Mutating a minibinder against a Sulfolobaceae DsrE family protein

The starting design was a 73-residue helical minibinder that laid its first helix across a DsrE family protein from Sulfolobaceae.

Target sequence: MKYLISVLTDPTESRSNMAKVAHAILYAIELKKNGHEVLIYFDGGGIKAVENENLRKYIDLVVKEGLIYGACGYCASPSHIGGKEKIEKIGIRLIGNEDNHLGIAELVNEGYYPIIV

Starting design: NVPPDEAKHEPRQLQDRARYTRAQGDTPENRAEVREAGAELRRLVAANPRYREMIEKKSPEDRAEIEALLREQ

This is the structural model for those sequences.
């Protein structure tokens, strides 16, 4: 099976949101261990997970496992949520740009089943 | 249909792993991980001509980064 975990939840808004994002990343790891193909997309407020200190070990692990599709470049742009410079410095790929929001459709067309968190 | 290992976007994922690892700092451990990613990429390209085709279709910037990773020792 192919899974896309699209993380929209901003982990900085509450402890509950932090737990949601952490579990989304853990689901990706679990699904991979069970022989599935998995990609994680940080979109909307979820892009803040990339720079979050409490999630750093999880980000490191899923990058090493090849599970990162990227973070939304449209959302990270200064005219929107921001954070583009920090995400680039961390070394996570940006998908799309200030003028071009790319969602999940391209991966769904490639057969990835989306899980929205 | 597409073989499962092609759907993983392997050359892109190895490129992204190396990019991230370099960004964490220039340490002996990180250099070893980048070399390991380069070695894996060389094995994939040698085993499947489709990965070469995928690399050729990437942006000039991605291609240059992937080619540098292929040369990593």
């Amino acid at each position: 099976m192919k899974y896309l975990i699209s993380v929209l939840t901003d982990p900085t808004e509450s402890r509950s949101n932090m737990a949601k994002v952490a579990h989304a990343i853990l689901y990706a790891i679990e699904l991979k261990k069970n022989g599935h193909e998995v990609l994680i997309y940080f979109d909307g407020g979820g892009i803040k997970a990339v720079e979050n200190e409490n999630l750093r070990k999880y980000i490191d692990l899923v990058v090493k496992e090849g599970l990162i599709y990227g973070a939304c470049g449209y959302c990270a742009s200064p005219s929107h949520i921001g954070g583009k410079e920090k995400i680039e410095k961390i070394g996570i790929r940006l998908i799309g740009n200030e003028d071009n929001h790319l969602g999940i459709a391209e991966l769904v067309n490639e057969g990835y089943y989306p899980i929205i968190v | 249909n597409v073989p499962p290992d092609e759907a993983k976007h392997e050359p892109r994922q190895l490129q992204d792993r190396a990019r991230y690892t370099r960004a964490q700092g220039d340490t002996p451990e990180n250099r070893a991980e980048v070399r390991e990613a380069g070695a894996e990429l060389r094995r994939l390209v040698a085993a499947n001509p489709r990965y070469r085709e995928m690399i050729e279709k990437k942006s000039p910037e991605d291609r240059a980064e992937i080619e540098a990773l292929l040369r990593e020792q």

The binder's Tyr20 sat among the target's Ile59, Asp60, Val63, Ile90 and Ile92. Its Arg12, Gln15, Asp16 and Asp62 gathered around the target's loop residue Arg93, while its Glu33 paired with the target's Lys64. All structures and effects on binding described here were computed, and none was measured. Each mutant was built on the best binder so far, called the parent sequence.

Against the parent sequence, the mutant with Arg12 to Glu, Asp16 to Asn, Arg19 to Lys and Ala23 to Trp lost heavily on predicted affinity. It could not be placed reliably on the target. Asn would give up Asp16's salt bridge to the target's Arg93, and Trp might crowd the target's Lys89 to Gly91, which Ala23 had only grazed.

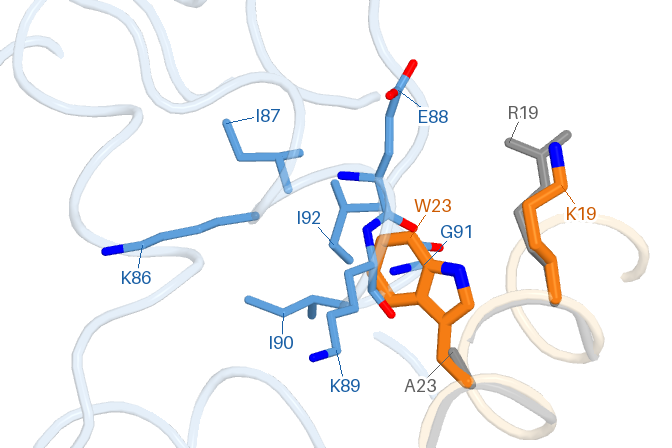
Ala23 to Trp and Arg19 to Lys, overlaid on the parent's pose near the target's Lys89 to Ile92, with old side chains gray, new ones orange and target residues blue. Only one of the repeated predictions is pictured each time, with dashes for its possible hydrogen bonds; some don't hold up in repeat predictions, and the text doesn't count them.

Carrying Lys8 to Ile, Gln13 to Gly, Arg17 to Glu and Glu33 to Asp, the modelled complex appeared far less stable than the parent's. Its geometry was uncertain. Gln13 had hydrogen-bonded to the backbone of the target's Gly66, and Gly would remove that side chain while possibly loosening the helix. Arg17 and Glu33 had both met the target's Lys64, so that contact was also at risk.

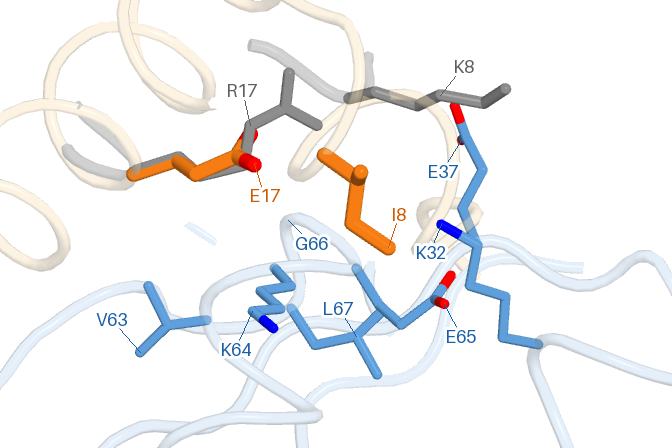
Arg17 to Glu and Lys8 to Ile, overlaid on the parent's pose, with the target's Lys64 and Glu37.

The binder bearing Arg12 to Phe and Asp62 to Tyr was predicted to underperform the parent sequence badly. No dependable binding mode emerged. Arg12 had hydrogen-bonded to the backbone of the target's Tyr69, and Asp62, on the fourth helix, had paired with the target's Arg93. Removing Arg12's positive charge near Arg93 perhaps could not make up for those polar contacts.

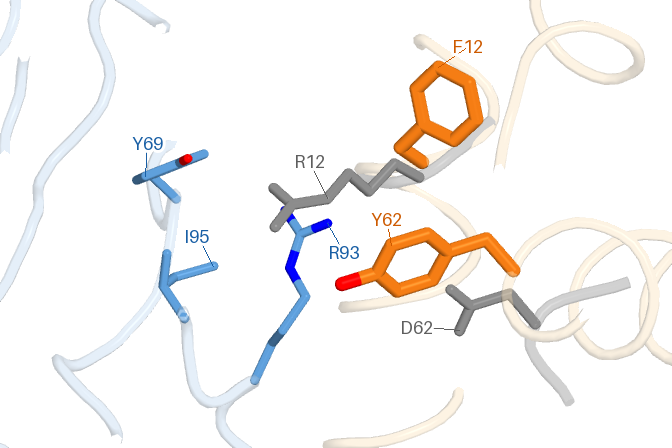
Arg12 to Phe and Asp62 to Tyr beside the target's Tyr69 and Arg93.

The predicted effect of Gln13 to Asn, Arg17 to Ile, Tyr20 to Val and Glu33 to Arg was much weaker binding. The mutant's position was unresolved. Val would fill little of Tyr20's largely hydrophobic site, and Arg33 would face the target's Lys64 with a like charge, though neither effect was isolated.

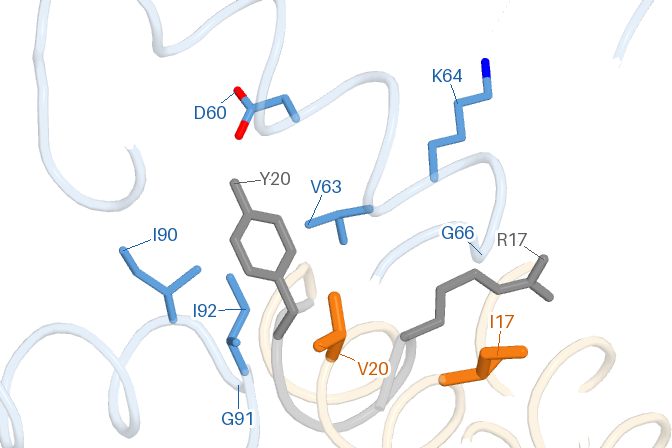
Tyr20 to Val and Arg17 to Ile near the target's Val63, Lys64, Ile90 and Ile92.

For Arg12 to His, Asp16 to Ser, Arg19 to Lys and Ala23 to Gly, binding was expected to fall sharply. There was no trustworthy complex to inspect. Ser could not keep Asp16's salt bridge to the target's Arg93, His might not reach the target's Tyr69 as Arg12 had, and Gly tends to destabilize helices.

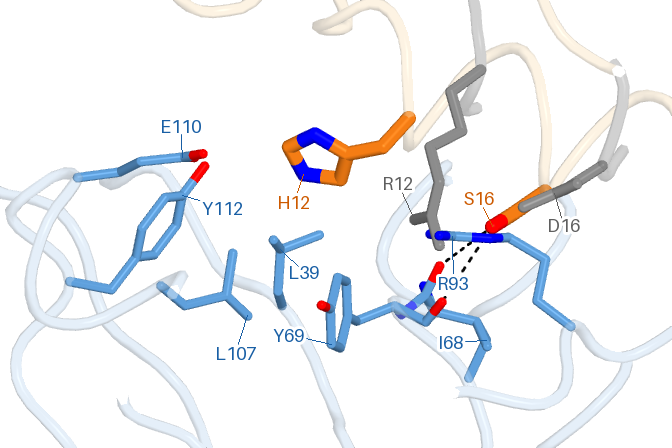
Asp16 to Ser and Arg12 to His near the target's Tyr69 and Arg93.

Against the parent sequence, the mutant with Lys8 to Ala and Tyr20 to Phe lost by a wide margin on computed affinity. Its placement was doubtful. Lys8 had only brushed the target's Glu37, and Phe kept the ring at position 20, so the old contacts hardly explained the drop. Either the tyrosine hydroxyl or the lysine may have mattered more than it seemed.

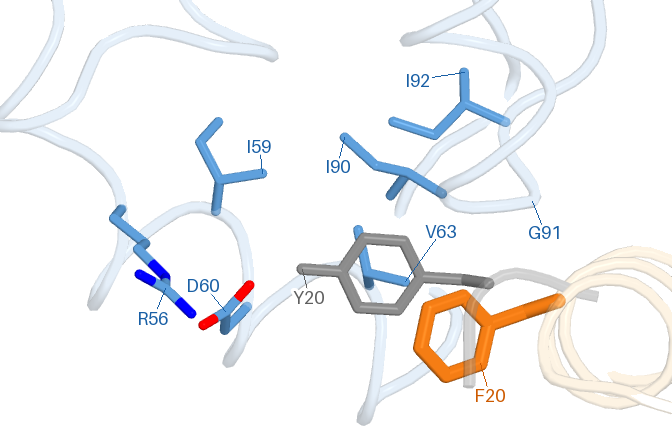
Tyr20 to Phe among the target's Ile59, Asp60, Val63, Ile90 and Ile92.

Carrying Glu6 to Thr, Pro11 to Ala, Gln13 to Asn and Leu44 to Lys, the modelled complex appeared more stable than the parent's. Glu6 had made no steady contact, whereas Thr6 hydrogen-bonded to Glu37 on a target strand, plausibly suiting that acidic neighbour better. Asn13 kept the bond to the target's Gly66. Ala11 and Lys44 made no lasting contacts, though replacing proline may have steadied the first helix. The binder's Lys8 now formed a salt bridge with the target's Glu110, and its Asp5 also lay against that acid. No single mutation could be credited, and all four passed into the new parent sequence.

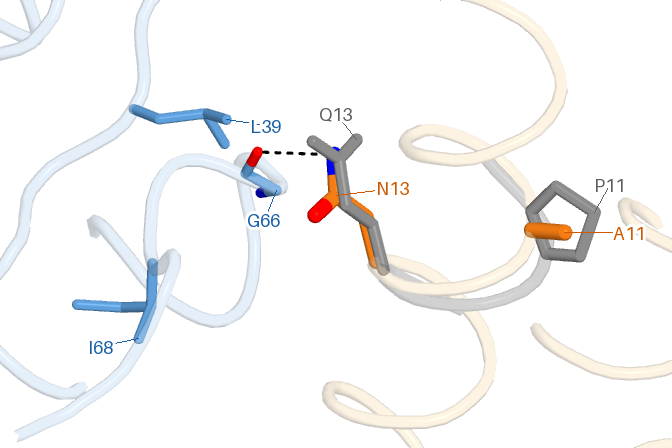
Gln13 to Asn and Pro11 to Ala, with the target's Leu39, Gly66 and Ile68.

The binder bearing Lys8 to Ile, Gln15 to Arg, Tyr20 to Trp and Gln24 to Met fell far short of this parent in the prediction. It found no convincing fit. In the parent, Tyr20 now hydrogen-bonded to the target's Asp60, and Gln24 to the backbone of the target's Ile90. The mutations threatened both bonds and Lys8's salt bridge, while turning Gln15, a partner of the target's Arg93, into a like charge.

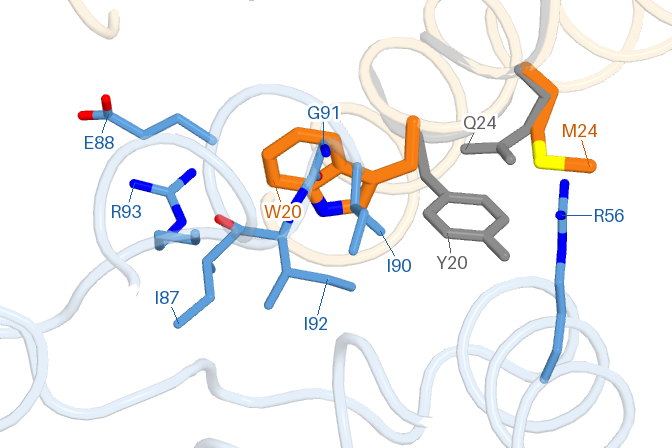
Tyr20 to Trp and Gln24 to Met, overlaid on the parent's pose near the target's Arg56, Ile90 and Ile92.

The modelled effect of Asp5 to Glu, Lys8 to Arg, Tyr20 to Asn and Asp62 to Asn was a severe weakening of binding. The arrangement of the chains was uncertain. Glu5 would keep a negative charge beside the target's Glu110, Asn20 would leave hydrophobic surface uncovered, and Asn62 would forfeit the salt bridge to the target's Arg93.

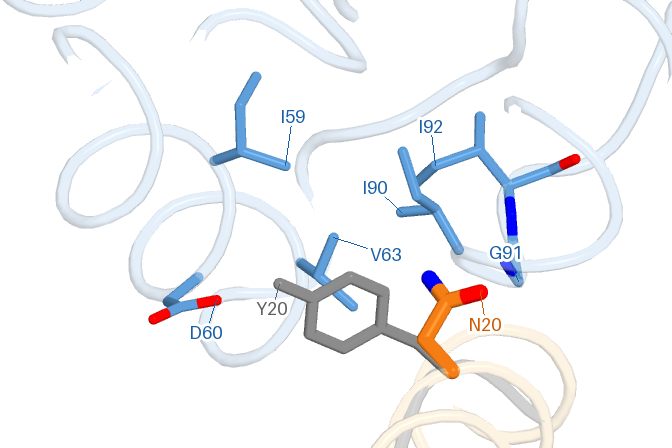
Tyr20 to Asn, overlaid on the parent's pose, with the target's Ile59, Val63 and Ile92.

For Lys8 to Arg, Asp16 to Glu, Ala23 to Val and Glu33 to Phe, binding was expected to drop steeply. No reliable structure resulted. The first two mutations preserved charge but altered reach toward the target's Glu110 and Arg93, which may have strained those pairings. Phe33 could not form a salt bridge with the target's Lys64.

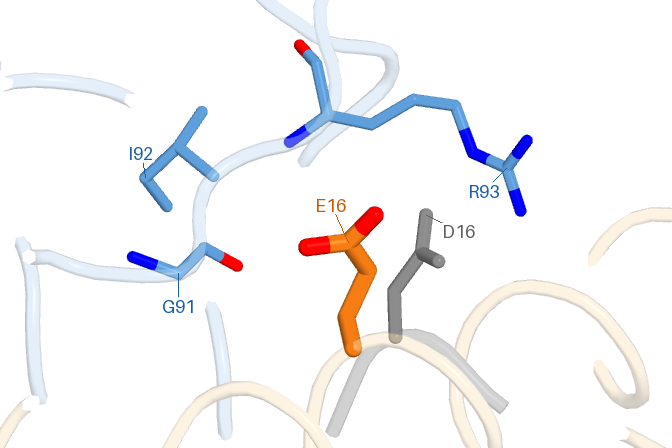
Asp16 to Glu, overlaid on the parent's pose beside the target's Gly91, Ile92 and Arg93.

Against the parent sequence, the mutant with Asp16 to His and Glu33 to Met lost heavily on predicted affinity. His16 left the target's Arg93 to rest against its Val63, Ile68 and Ile92 and hydrogen-bond to its Gly91 backbone. Met33 touched the target's Lys64 without pairing charges. The binder's Lys8 gained a salt bridge to the target's Glu106, and its Arg12 lost the bond to the target's Tyr69. The new contacts apparently did not repay the salt bridges surrendered.

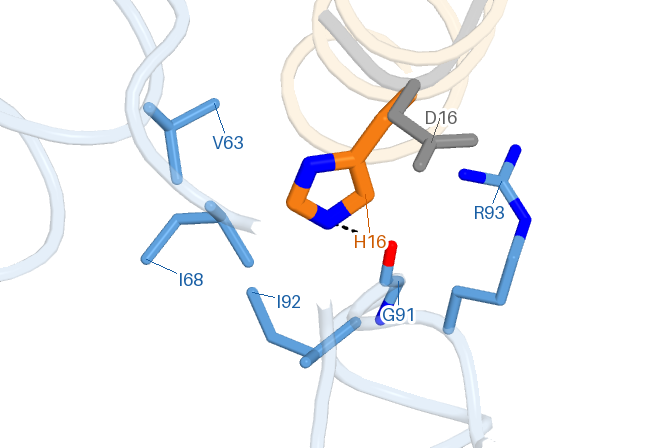
Asp16 to His with the target's Val63, Ile68, Gly91, Ile92 and Arg93.

Carrying Lys8 to Phe, Arg17 to Trp, Gln24 to Ser and Glu33 to Asp, the computed complex appeared much less stable than the parent's. Its contacts could not be trusted. The aromatic residues would replace Lys8's salt bridge and Arg17's hydrogen bond to the backbone of the target's Lys64. Ser24 and Asp33 may have been too short to reach the target's Ile90 and Lys64.

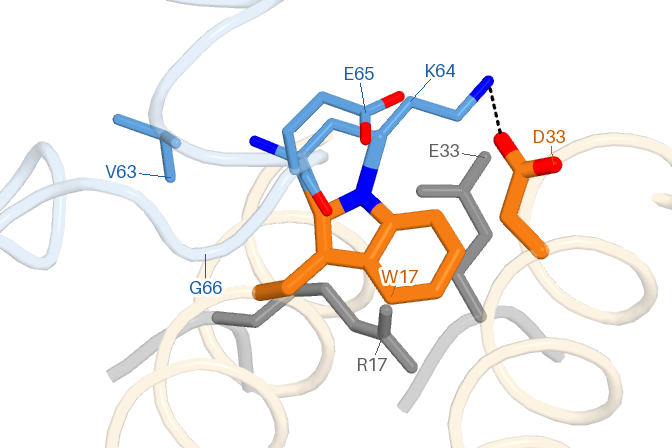
Arg17 to Trp and Glu33 to Asp near the target's Val63 to Gly66.

The binder bearing Ala23 to Glu and Glu33 to Arg was predicted to do far worse than the parent sequence. It settled into no clear position. Glu23 would bring a larger, charged group toward the target's Lys89 to Gly91, and Arg33 could repel the target's Lys64. Either might have been responsible.

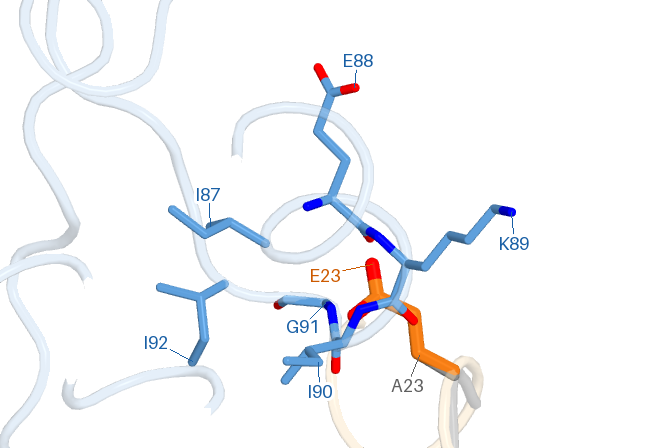
Ala23 to Glu, overlaid on the parent's pose near the target's Lys89, Ile90 and Gly91.

The predicted effect of Asp5 to Ile and Arg17 to Tyr was far weaker binding. The docking was again uncertain. Ile5 removed a like charge beside the target's Glu110 but offered that polar surface no hydrogen bond. Tyr17 may have been unable to reproduce arginine's hold on the target's Lys64 backbone.

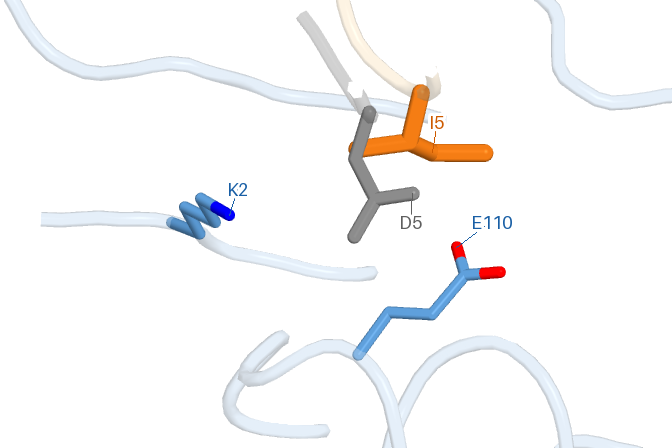
Asp5 to Ile beside the target's Lys2 and Glu110.

For Arg12 to Tyr, Asn13 to Pro, Tyr20 to Phe and Ala23 to Thr, binding was expected to fall a long way. No credible interface was obtained. Pro13 could kink the helix and would lose the hydrogen bond to the target's Gly66, while Phe20 lacked the hydroxyl for the target's Asp60.

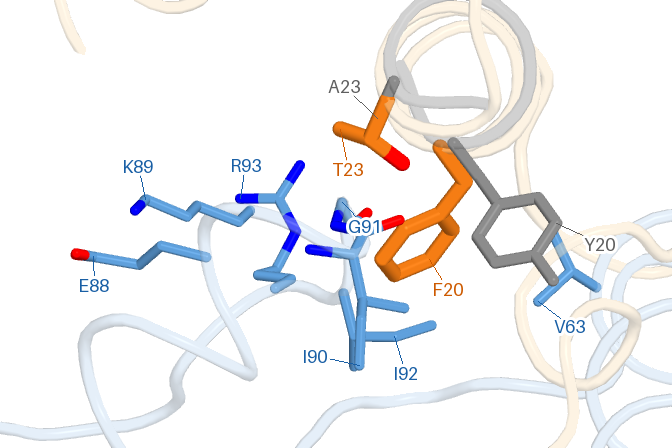
Tyr20 to Phe and Ala23 to Thr near the target's Val63 and Lys89 to Ile92.

Against the parent sequence, the mutant with Asp5 to Ser, Asn13 to Gln, Lys58 to Met and Leu70 to Lys roughly tied on predicted affinity. Ser5 shed the like charge beside the target's Glu110 and hydrogen-bonded to the target's Lys2. Gln13 still touched the target's Gly66 but lost the hydrogen bond, and positions 58 and 70 had no steady contacts. The binder's Lys8 also reached the target's Glu106, while its Arg12 left the target's Tyr69. Gains and losses seemed to cancel, and the parent was kept.

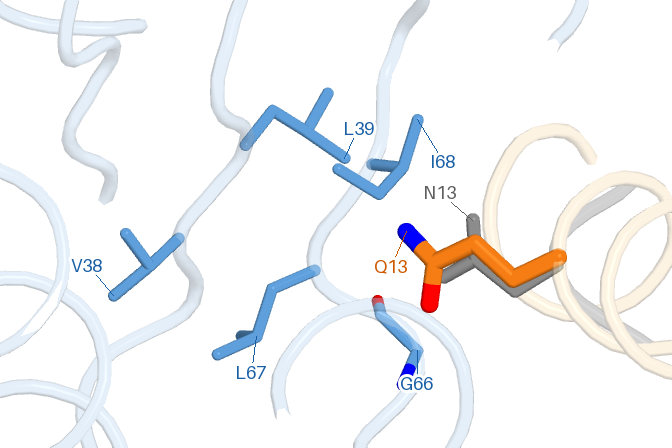
Asn13 to Gln near the target's Gly66, Leu67 and Ile68.

Carrying only Asp5 to Ser and Lys58 to Met, the modelled complex appeared more stable than the parent's. Ser5 again bonded to the target's Lys2 and rested against its Glu110, with the same shifts at the binder's Lys8 and Arg12. Ser5 was the likelier contributor, since Met58 lay in a loop without steady target contact, but the two were never separated. The comparison suggested that Asn13 to Gln, Leu70 to Lys or both had offset the benefit in the previous mutant. Ser5 and Met58 were kept.

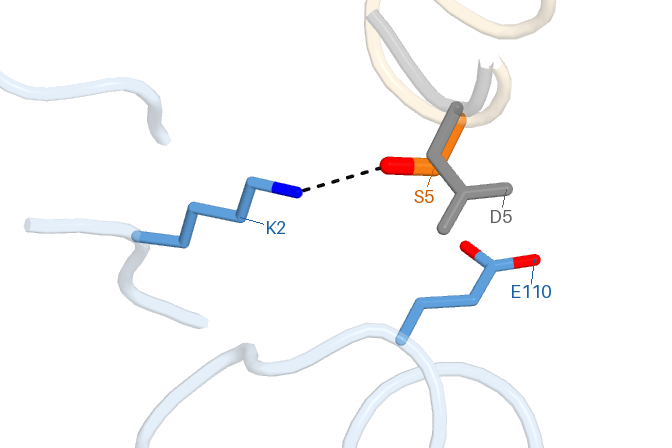
Asp5 to Ser with the target's Lys2 and Glu110.

This mutant was the best overall, with a confidently modelled interface and far better predicted binding than the starting design. It combined Asp5 to Ser, Glu6 to Thr, Pro11 to Ala, Gln13 to Asn, Leu44 to Lys and Lys58 to Met.

Final design: NVPPSTAKHEARNLQDRARYTRAQGDTPENRAEVREAGAELRRKVAANPRYREMIEKMSPEDRAEIEALLREQ

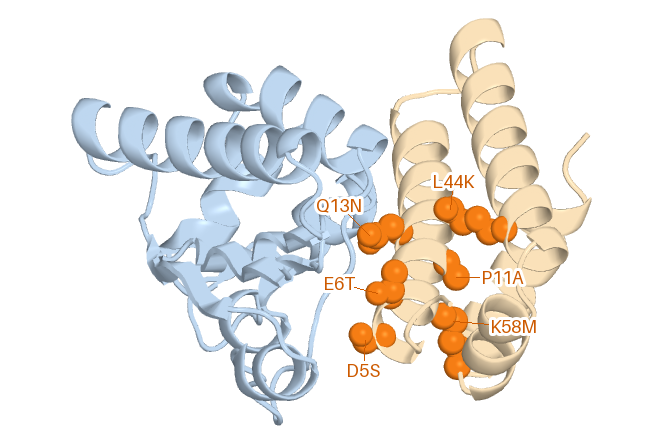
The final complex, with the target pale blue, the binder pale orange and side chains that differ from the start as orange spheres.

The predictions favored keeping the middle of the first helix largely intact, although mutations came in groups and individual roles remain inferences. That meant tyrosine at binder position 20, with its ring against the target's Ile59, Val63, Ile90 and Ile92 and its hydroxyl toward Asp60. It also meant Asp16, Asp62 and Gln15 facing the target's Arg93, and Asn13, Arg17 and Gln24 bonding to the target backbone at Gly66, Lys64 and Ile90. Every mutant that altered the binder's Arg12, Arg19, Ala23 or Glu33 was predicted to fare much worse, although Glu33's salt bridge was absent from the final interface.

The predicted gains came with small, neutral hydroxyl side chains at binder positions 5 and 6, facing the target's Lys2 and Glu37. Nearby, the binder's Lys8 paired with the target's Glu106 and Glu110, and its His9 bonded to Glu110 while resting against the target's Leu39, Tyr69 and Tyr112. On this target, the predictions favored avoiding acids at that end of the helix, glycine or proline within it, and hydrophobic replacements for side chains that made salt bridges or backbone hydrogen bonds.